# Nanobody design against a Phycisphaerae DNA-binding protein

The binder, a nanobody, covers a mostly helical surface of a DNA-binding protein from Phycisphaerae. One side of this site is a short loop and its flanking helices, and the other is a helix near the C-terminus that mixes hydrophobic, charged and small polar side chains. All structures and binding outcomes here are computed predictions rather than experimental measurements.

Target sequence: MIEENKKPLYLGAMARCLRVPATWLRAEADAGRIPHLRAGSALLFDPEVVERIVLDRLRESSTRTKGGDE

Starting nanobody: QVQLVESGGGLVQAGGSLRLSCAASGSVTNPTVMGWYRQAPGKQRELVAAITFGGTADYADSVKGRFTISRDNAKNTVYLQMNSLKPGDTAVYYCNLLQFRDDDPELYWGQGTQVTVSS

Predicted complex (target, then binder):
Amino acid sequence: MIEENKKPLYLGAMARCLRVPATWLRAEADAGRIPHLRAGSALLFDPEVVERIVLDRLRESSTRTKGGDE
Amino acid sequence: QVQLVESGGGLVQAGGSLRLSCAASGSVTNPTVMGWYRQAPGKQRELVAAITFGGTADYADSVKGRFTISRDNAKNTVYLQMNSLKPGDTAVYYCNLLQFRDDDPELYWGQGTQVTVSS
Repeated sequence: MIEENKKPLYLGAMARCLRVPATWLRAEADAGRIPHLRAGSALLFDPEVVERIVLDRLRESSTRTKGGDE
Repeated sequence: QVQLVESGGGLVQAGGSLRLSCAASGSVTNPTVMGWYRQAPGKQRELVAAITFGGTADYADSVKGRFTISRDNAKNTVYLQMNSLKPGDTAVYYCNLLQFRDDDPELYWGQGTQVTVSS
């Protein structure tokens, strides 16, 4: 198996790779919560960065436990 | 509604191995992340490992090189292979998953399985 350099992905491909809604991903990018580059009217994502953010969000939600739901 | 059921826990001697499984059933829609967390008595729940739909895995430093997470997307099942177990790995192990229903993220938890590592 060859480790590939991660290529930037456009919105649709990034969303499909992670099984997240493209509308959700665009909203996160527009709000500045997910880093991206603009290439004209298109958004480009680094898959390693986006995957790390989704993993971190699960971890944060998963380790908040005491004193009820937060 | 999603149900997660962990299996594979038990008592094992230090240096031994266990393999945990967690099957998701119900209205499962290709979870973007599945993970394993553990909680020992009197401690906070902590990450053990998590894996994206695309197969990218993240591990706690304390388990790197000893534990391997994997998932079978066709079965909506996540696995944790635990090798070189230490008494400090003793905890209840929980699986979870993050998925989207429409644009809403949803987080579901299993009920946990006990792992006890004896010296």

Numbering runs sequentially along each chain and follows no antibody scheme. Each candidate is built from and compared with the reference, the best design up to that point.

## 1. N30R/A50S/F100V

N30R/A50S/F100V is strongly disfavored by the calculation. In the starting binder, N30 in CDR1 rests on target R19, A50 in CDR2 grazes target L55, and F100 in CDR3 covers target V20, P21 and W24. The candidate cannot be placed reliably on the target. Loss of the aromatic ring is a plausible cause, but the changes are not separated here.

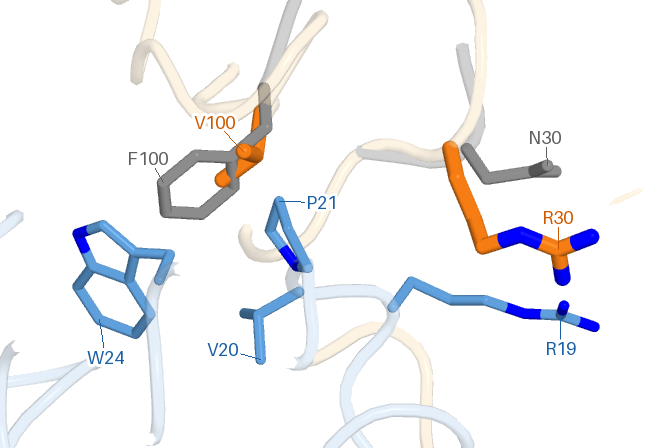
F100V and N30R, laid onto the earlier design's pose near target R19, V20, P21 and W24, with old side chains gray, new ones orange and target residues blue. In every panel, a dashed line is a polar contact in that particular model; a bond that most other predictions lack is treated as absent in the text.

## 2. G54S

G54S is predicted to be beneficial and becomes the reference. The CDR2 glycine only brushes target C17, whereas serine hydrogen-bonds to target E51. Binder D103 also gains contact with target W24. The benefit probably comes from putting a side chain against a surface that glycine leaves largely unused.

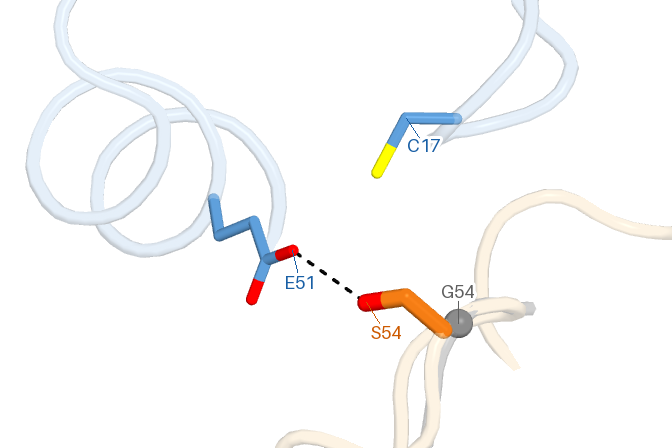
G54S beside target C17 and E51.

## 3. S54D

With S54D, the nanobody is predicted to bind far more weakly. The serine hydroxyl that bonds to target E51 gives way to a carboxylate, and no dependable complex emerges. Repulsion between the neighboring negative charges is the likely reason.

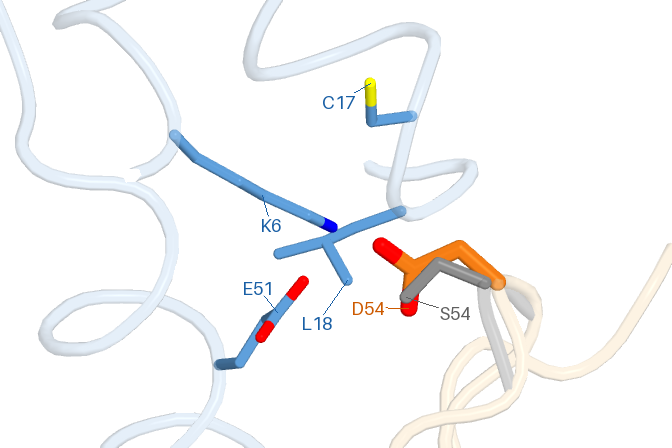
S54D with target K6, C17, L18 and E51.

## 4. T52S

T52S gives a much poorer predicted binder. In CDR2, T52 lies against target L18 and L55, while the serine variant has no well-defined binding mode. Serine keeps the hydroxyl but lacks the methyl group, which suggests that this small piece of hydrophobic packing matters.

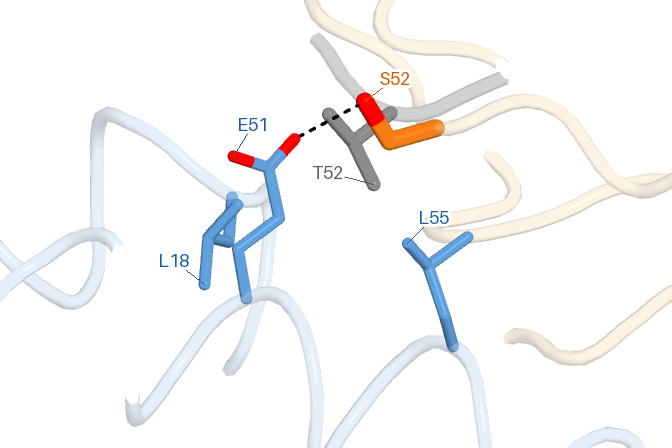
T52S near target L18, E51 and L55.

## 5. F53Y

F53Y is predicted to be neutral, and the reference stands. The CDR2 phenylalanine leans on target R19. Tyrosine keeps that contact, adds a hydrogen bond to the same arginine and reaches target L18. The cost of taking the hydroxyl out of water may offset these gains.

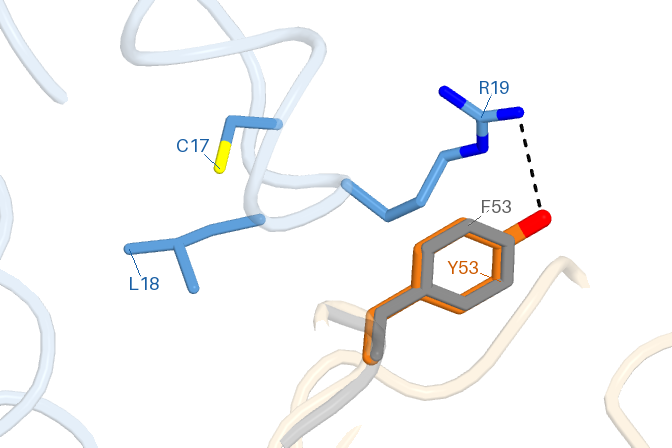
F53Y beside target C17, L18 and R19.

## 6. S54G/F100W/L107Y

S54G/F100W/L107Y is sharply disfavored by the calculation. Returning to glycine removes the serine's hydrogen bond to target E51. In CDR3, W100 covers target V20, P21 and W24 as phenylalanine does, and Y107 adds target L58 to the leucine's contact with target S61.

Elsewhere, binder T52 leaves target L18 and bonds to E51. Undoing G54S probably contributes to the decline, but the share owed to the larger rings is unknown.

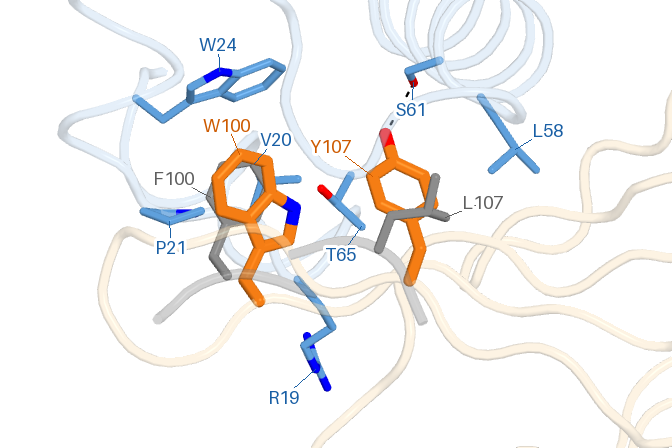
F100W and L107Y with target V20, P21, W24, L58 and S61.

## 7. T56L

T56L is predicted to be deleterious. This CDR2 threonine hydrogen-bonds to target E51, whereas leucine simply lies against target E51 and L55. Replacing a polar partner of the carboxylate with hydrocarbon may be costly at this spot. Binder T52 picks up a bond to E51 and binder D58 a salt bridge to target R59, but they lose packing on target L18 and L55, respectively.

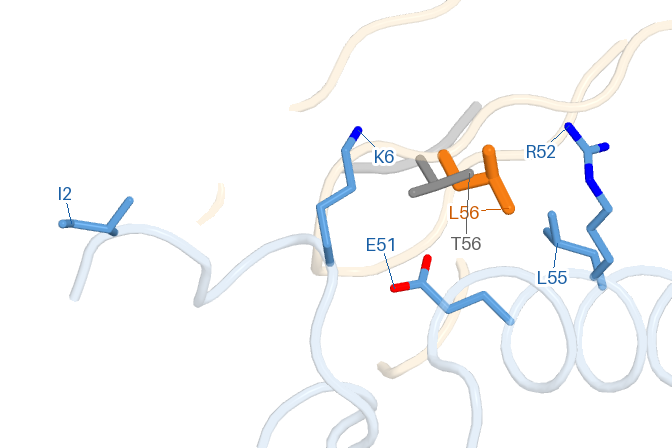
T56L near target E51, R52 and L55.

## 8. V33I/S54N/D103W

For V33I/S54N/D103W, much weaker binding is predicted. In the reference, V33 in CDR1 sits on target L58, S54 bonds to target E51, and D103 in CDR3 bonds to target T23 while touching W24. Each replacement is bulkier, so crowding is possible. With no trustworthy model of the complex, however, no single change can be blamed.

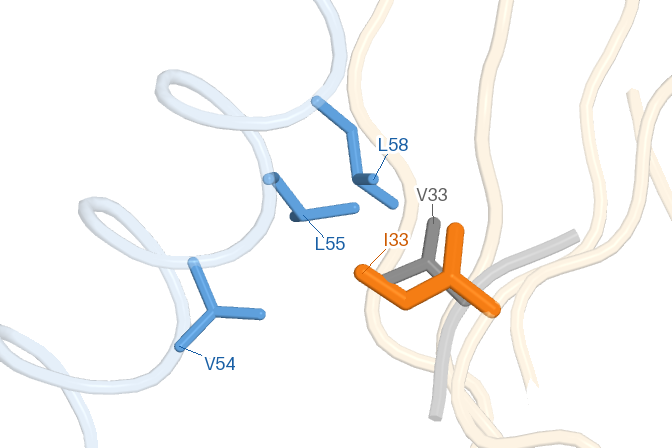
V33I with target V54, L55 and L58.

## 9. N96S

N96S is heavily disfavored by the calculation. At the base of CDR3, N96 hydrogen-bonds to target S62, and the candidate's placement becomes uncertain without it. Serine is also polar, but it may be too short to span the gap that the amide bridges.

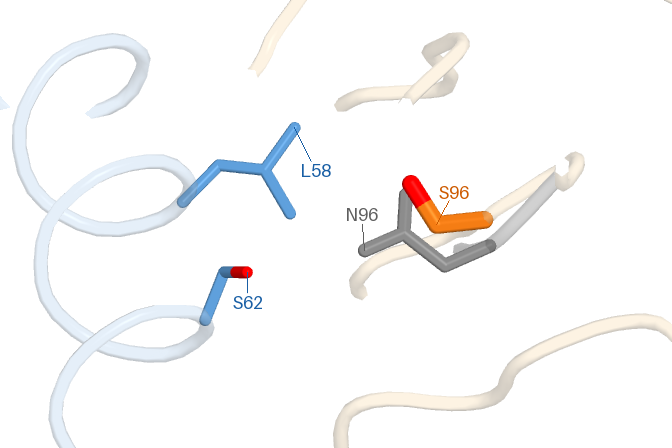
N96S near target L58 and S62.

## 10. N30E

The predicted effect of N30E is neutral, so it is not carried forward. Glutamate preserves the asparagine's contact with target R19 and adds a salt bridge, while binder D103 loses touch with target W24. If this charge pair is exposed to water, it may be worth little.

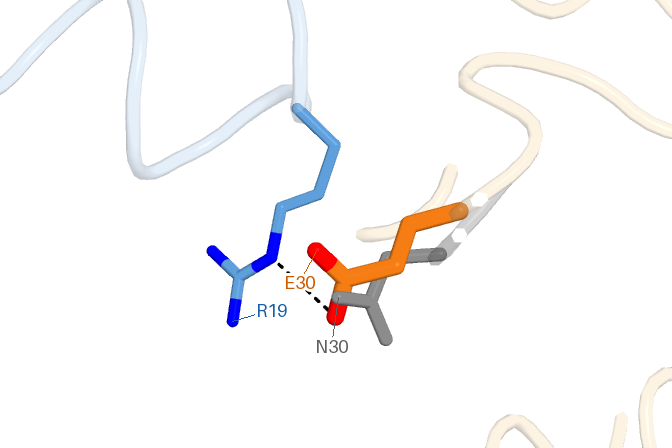
N30E beside target R19.

## 11. L107F

L107F makes a poorer predicted binder. Leucine touches target S61, and the larger ring extends to target R57 and L58 as well. Other contacts rearrange: framework Y37 trades target T63 for a bond to the backbone of target R59, and binder T52 loses target L18. The extra bulk may disturb the fit elsewhere.

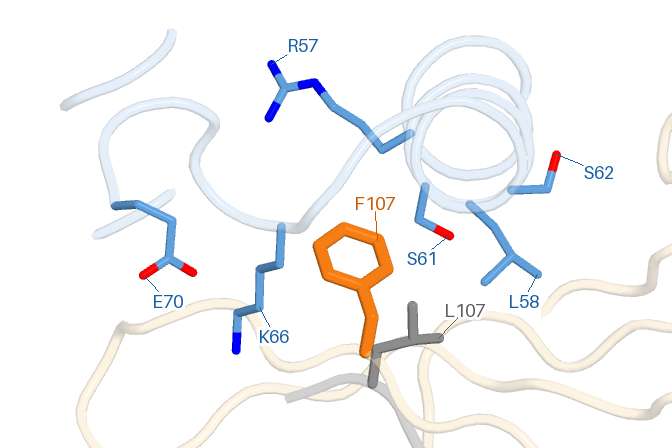
L107F with target R57, L58, S61 and S62.

## 12. S54L

S54L is favored by the calculation and becomes the new reference. Leucine gives up the serine's hydrogen bond to target E51 but packs against target C17 and E51. Binder T52 now bonds to that glutamate, and both T52 and T56 pack against it. Position 54 thus appears able to contribute through packing while its neighbors satisfy the carboxylate.

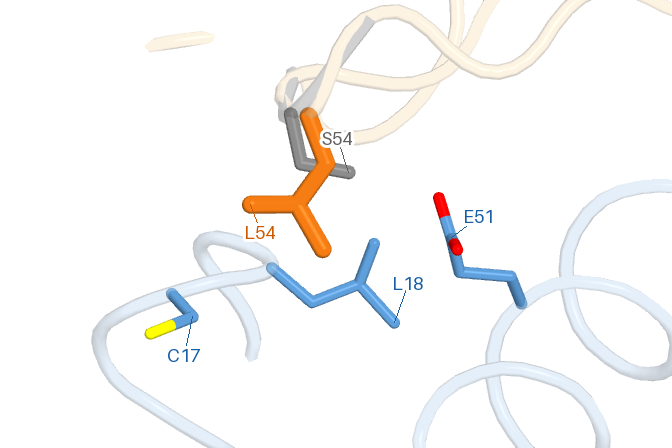
S54L beside target C17, L18 and E51.

## 13. F53Y

On the L54 reference, F53Y is again predicted to be neutral and is not kept. Either ring lies against target R19, and tyrosine adds a hydrogen bond to it. As in candidate 5, that bond brings no clear computed advantage.

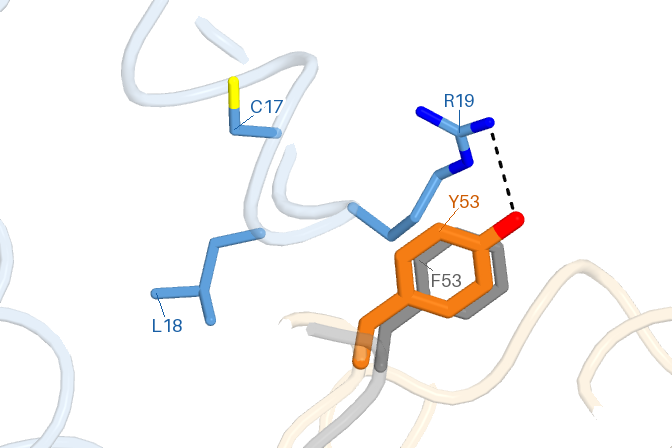
F53Y near target C17, L18 and R19.

## 14. P31Y/F53Y/T56S

P31Y/F53Y/T56S is predicted to bind more weakly. P31 in CDR1 has no persistent target contact, and its replacement only skims target L18 and R19. Y53 again bonds to target R19, while S56 keeps the threonine's bond to target E51 but not its packing.

Binder N30 also loses target R19, and framework R45 loses its bond to the backbone of target S62. Since F53Y alone is neutral, suspicion falls on the other changes or on the combination.

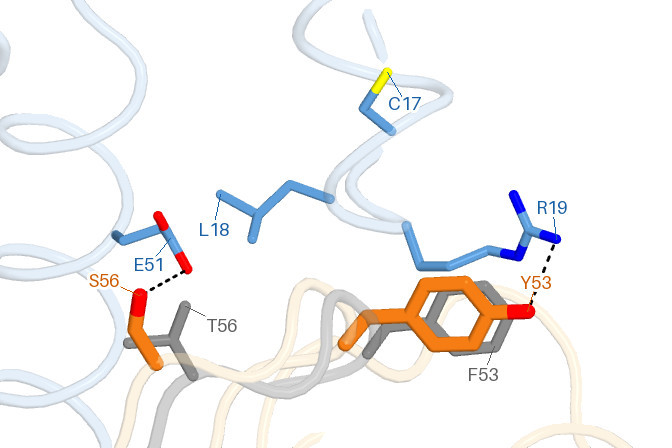
F53Y and T56S with target C17, L18, R19 and E51.

## 15. F100T

F100T is predicted to be highly deleterious. A small polar side chain replaces the ring covering target V20, P21 and W24, and the calculation finds no convincing bound arrangement. This isolated change suggests that the patch needs a large hydrophobic partner, in keeping with candidate 1.

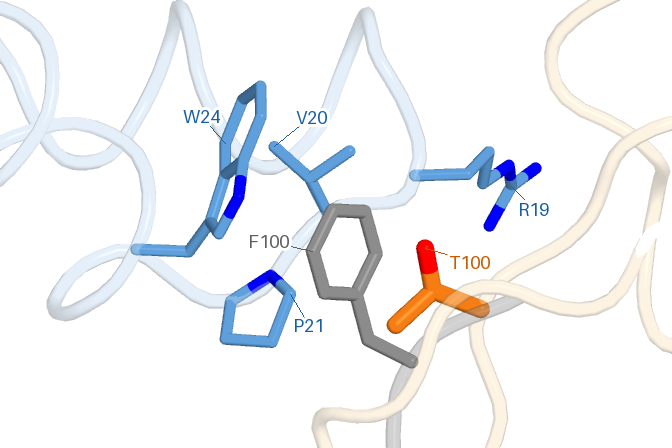
F100T near target R19, V20, P21 and W24.

## 16. F53Y/L54S/P105F

F53Y/L54S/P105F is predicted to bind more tightly and takes over as the reference. Y53 adds contact with target L18 and a bond to R19. S54 regains its bond to target E51 while still touching C17. In CDR3, F105 reaches target S61, where proline has no lasting contact.

CDR1 adjusts too, as N30 moves from target R19 to P21 and T32 switches its hydrogen bond from the backbone of target L18 to that of R19. P105F is a tempting explanation, given the earlier results at 53 and 54, but no candidate isolates it.

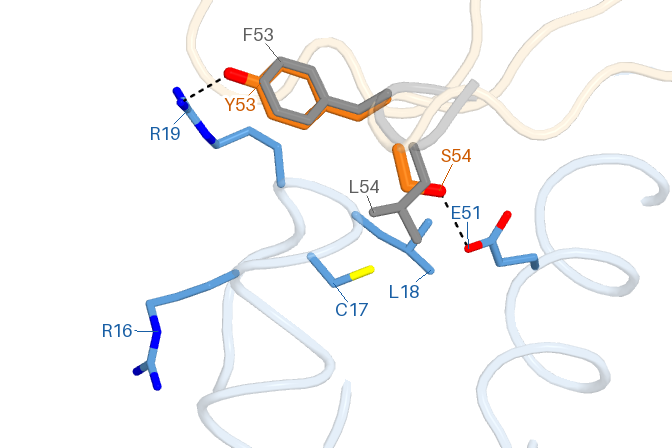
F53Y and L54S with target R16, C17, L18, R19 and E51.

## 17. T32V/M34R/A57T

T32V/M34R/A57T is a far poorer predicted binder, and it sits differently on the target. In CDR1, T32 nestles against target L18, V20 and V54 and bonds to the R19 backbone, whereas valine only rests on R19. Binder M34 grazes target L58, but arginine finds no stable partner. In CDR2, T57 just reaches target R52, which alanine does not. The lost threonine contacts are a plausible cause, though the other changes may contribute.

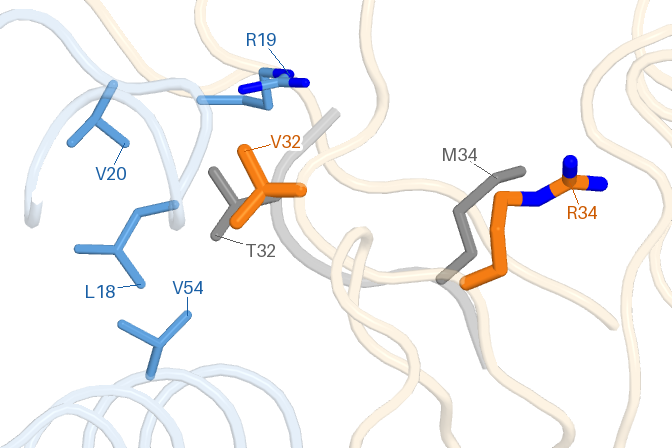
T32V and M34R near target L18, R19, V20 and V54.

## 18. T32V

T32V alone is strongly disfavored by the calculation. Valine has nearly the shape of threonine but cannot make its side-chain bond to the target R19 backbone, and contacts with target L18, V20 and V54 become marginal. Binder F100 and F105 gain other contacts without making up the loss. The hydroxyl probably anchors CDR1 to the target loop.

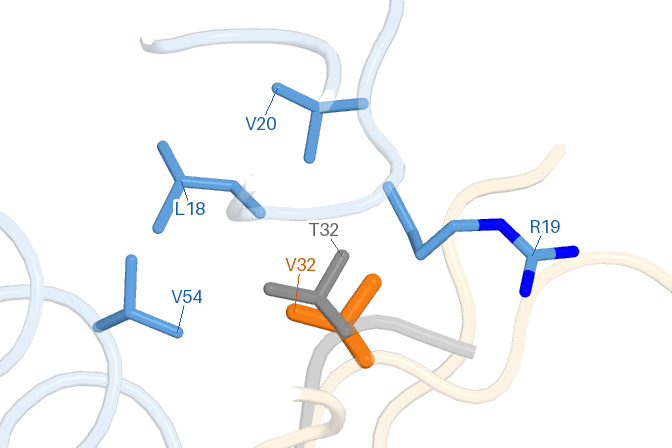
T32V with target L18, R19, V20 and V54.

## The resulting design

Candidate 16 is the best overall and differs from the start by F53Y/G54S/P105F. It is a far better predicted binder than the starting nanobody, with a confidently modelled interface.

Final sequence: QVQLVESGGGLVQAGGSLRLSCAASGSVTNPTVMGWYRQAPGKQRELVAAITYSGTADYADSVKGRFTISRDNAKNTVYLQMNSLKPGDTAVYYCNLLQFRDDDFELYWGQGTQVTVSS

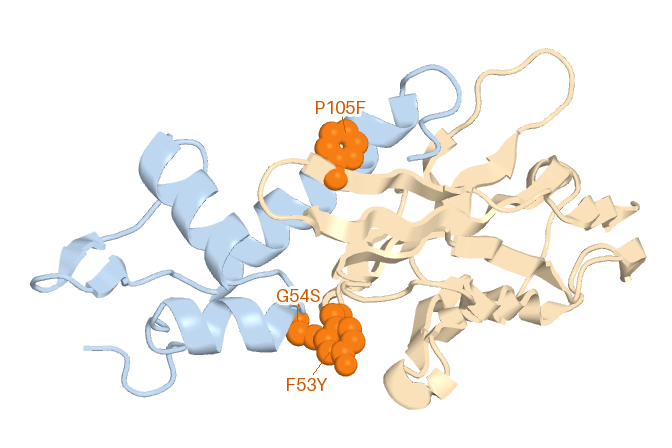
The whole final complex, with the target pale blue, the binder pale orange and side chains that differ from the start as orange spheres.

## What this target wants from a binder

The predictions favor threonine at binder position 32 to hold the target loop's backbone, and threonines at 52 and 56 around target E51 and L55. They also favor asparagine at 96 to reach target S62, and phenylalanine at 100, which in the final design lies on target W24, V54 and R57.

Binder position 54 is predicted to do better with serine or leucine against target C17 and E51 than with glycine. Y53 and F105 are favored as a set with S54, although Y53 alone is neutral.

The calculations argue against a negative charge at 54, smaller side chains at 52, 96 or 100, loss of the hydroxyl at 32 or 56, and phenylalanine in place of leucine at 107. An extra hydrogen bond or salt bridge to target R19 brings no predicted gain by itself.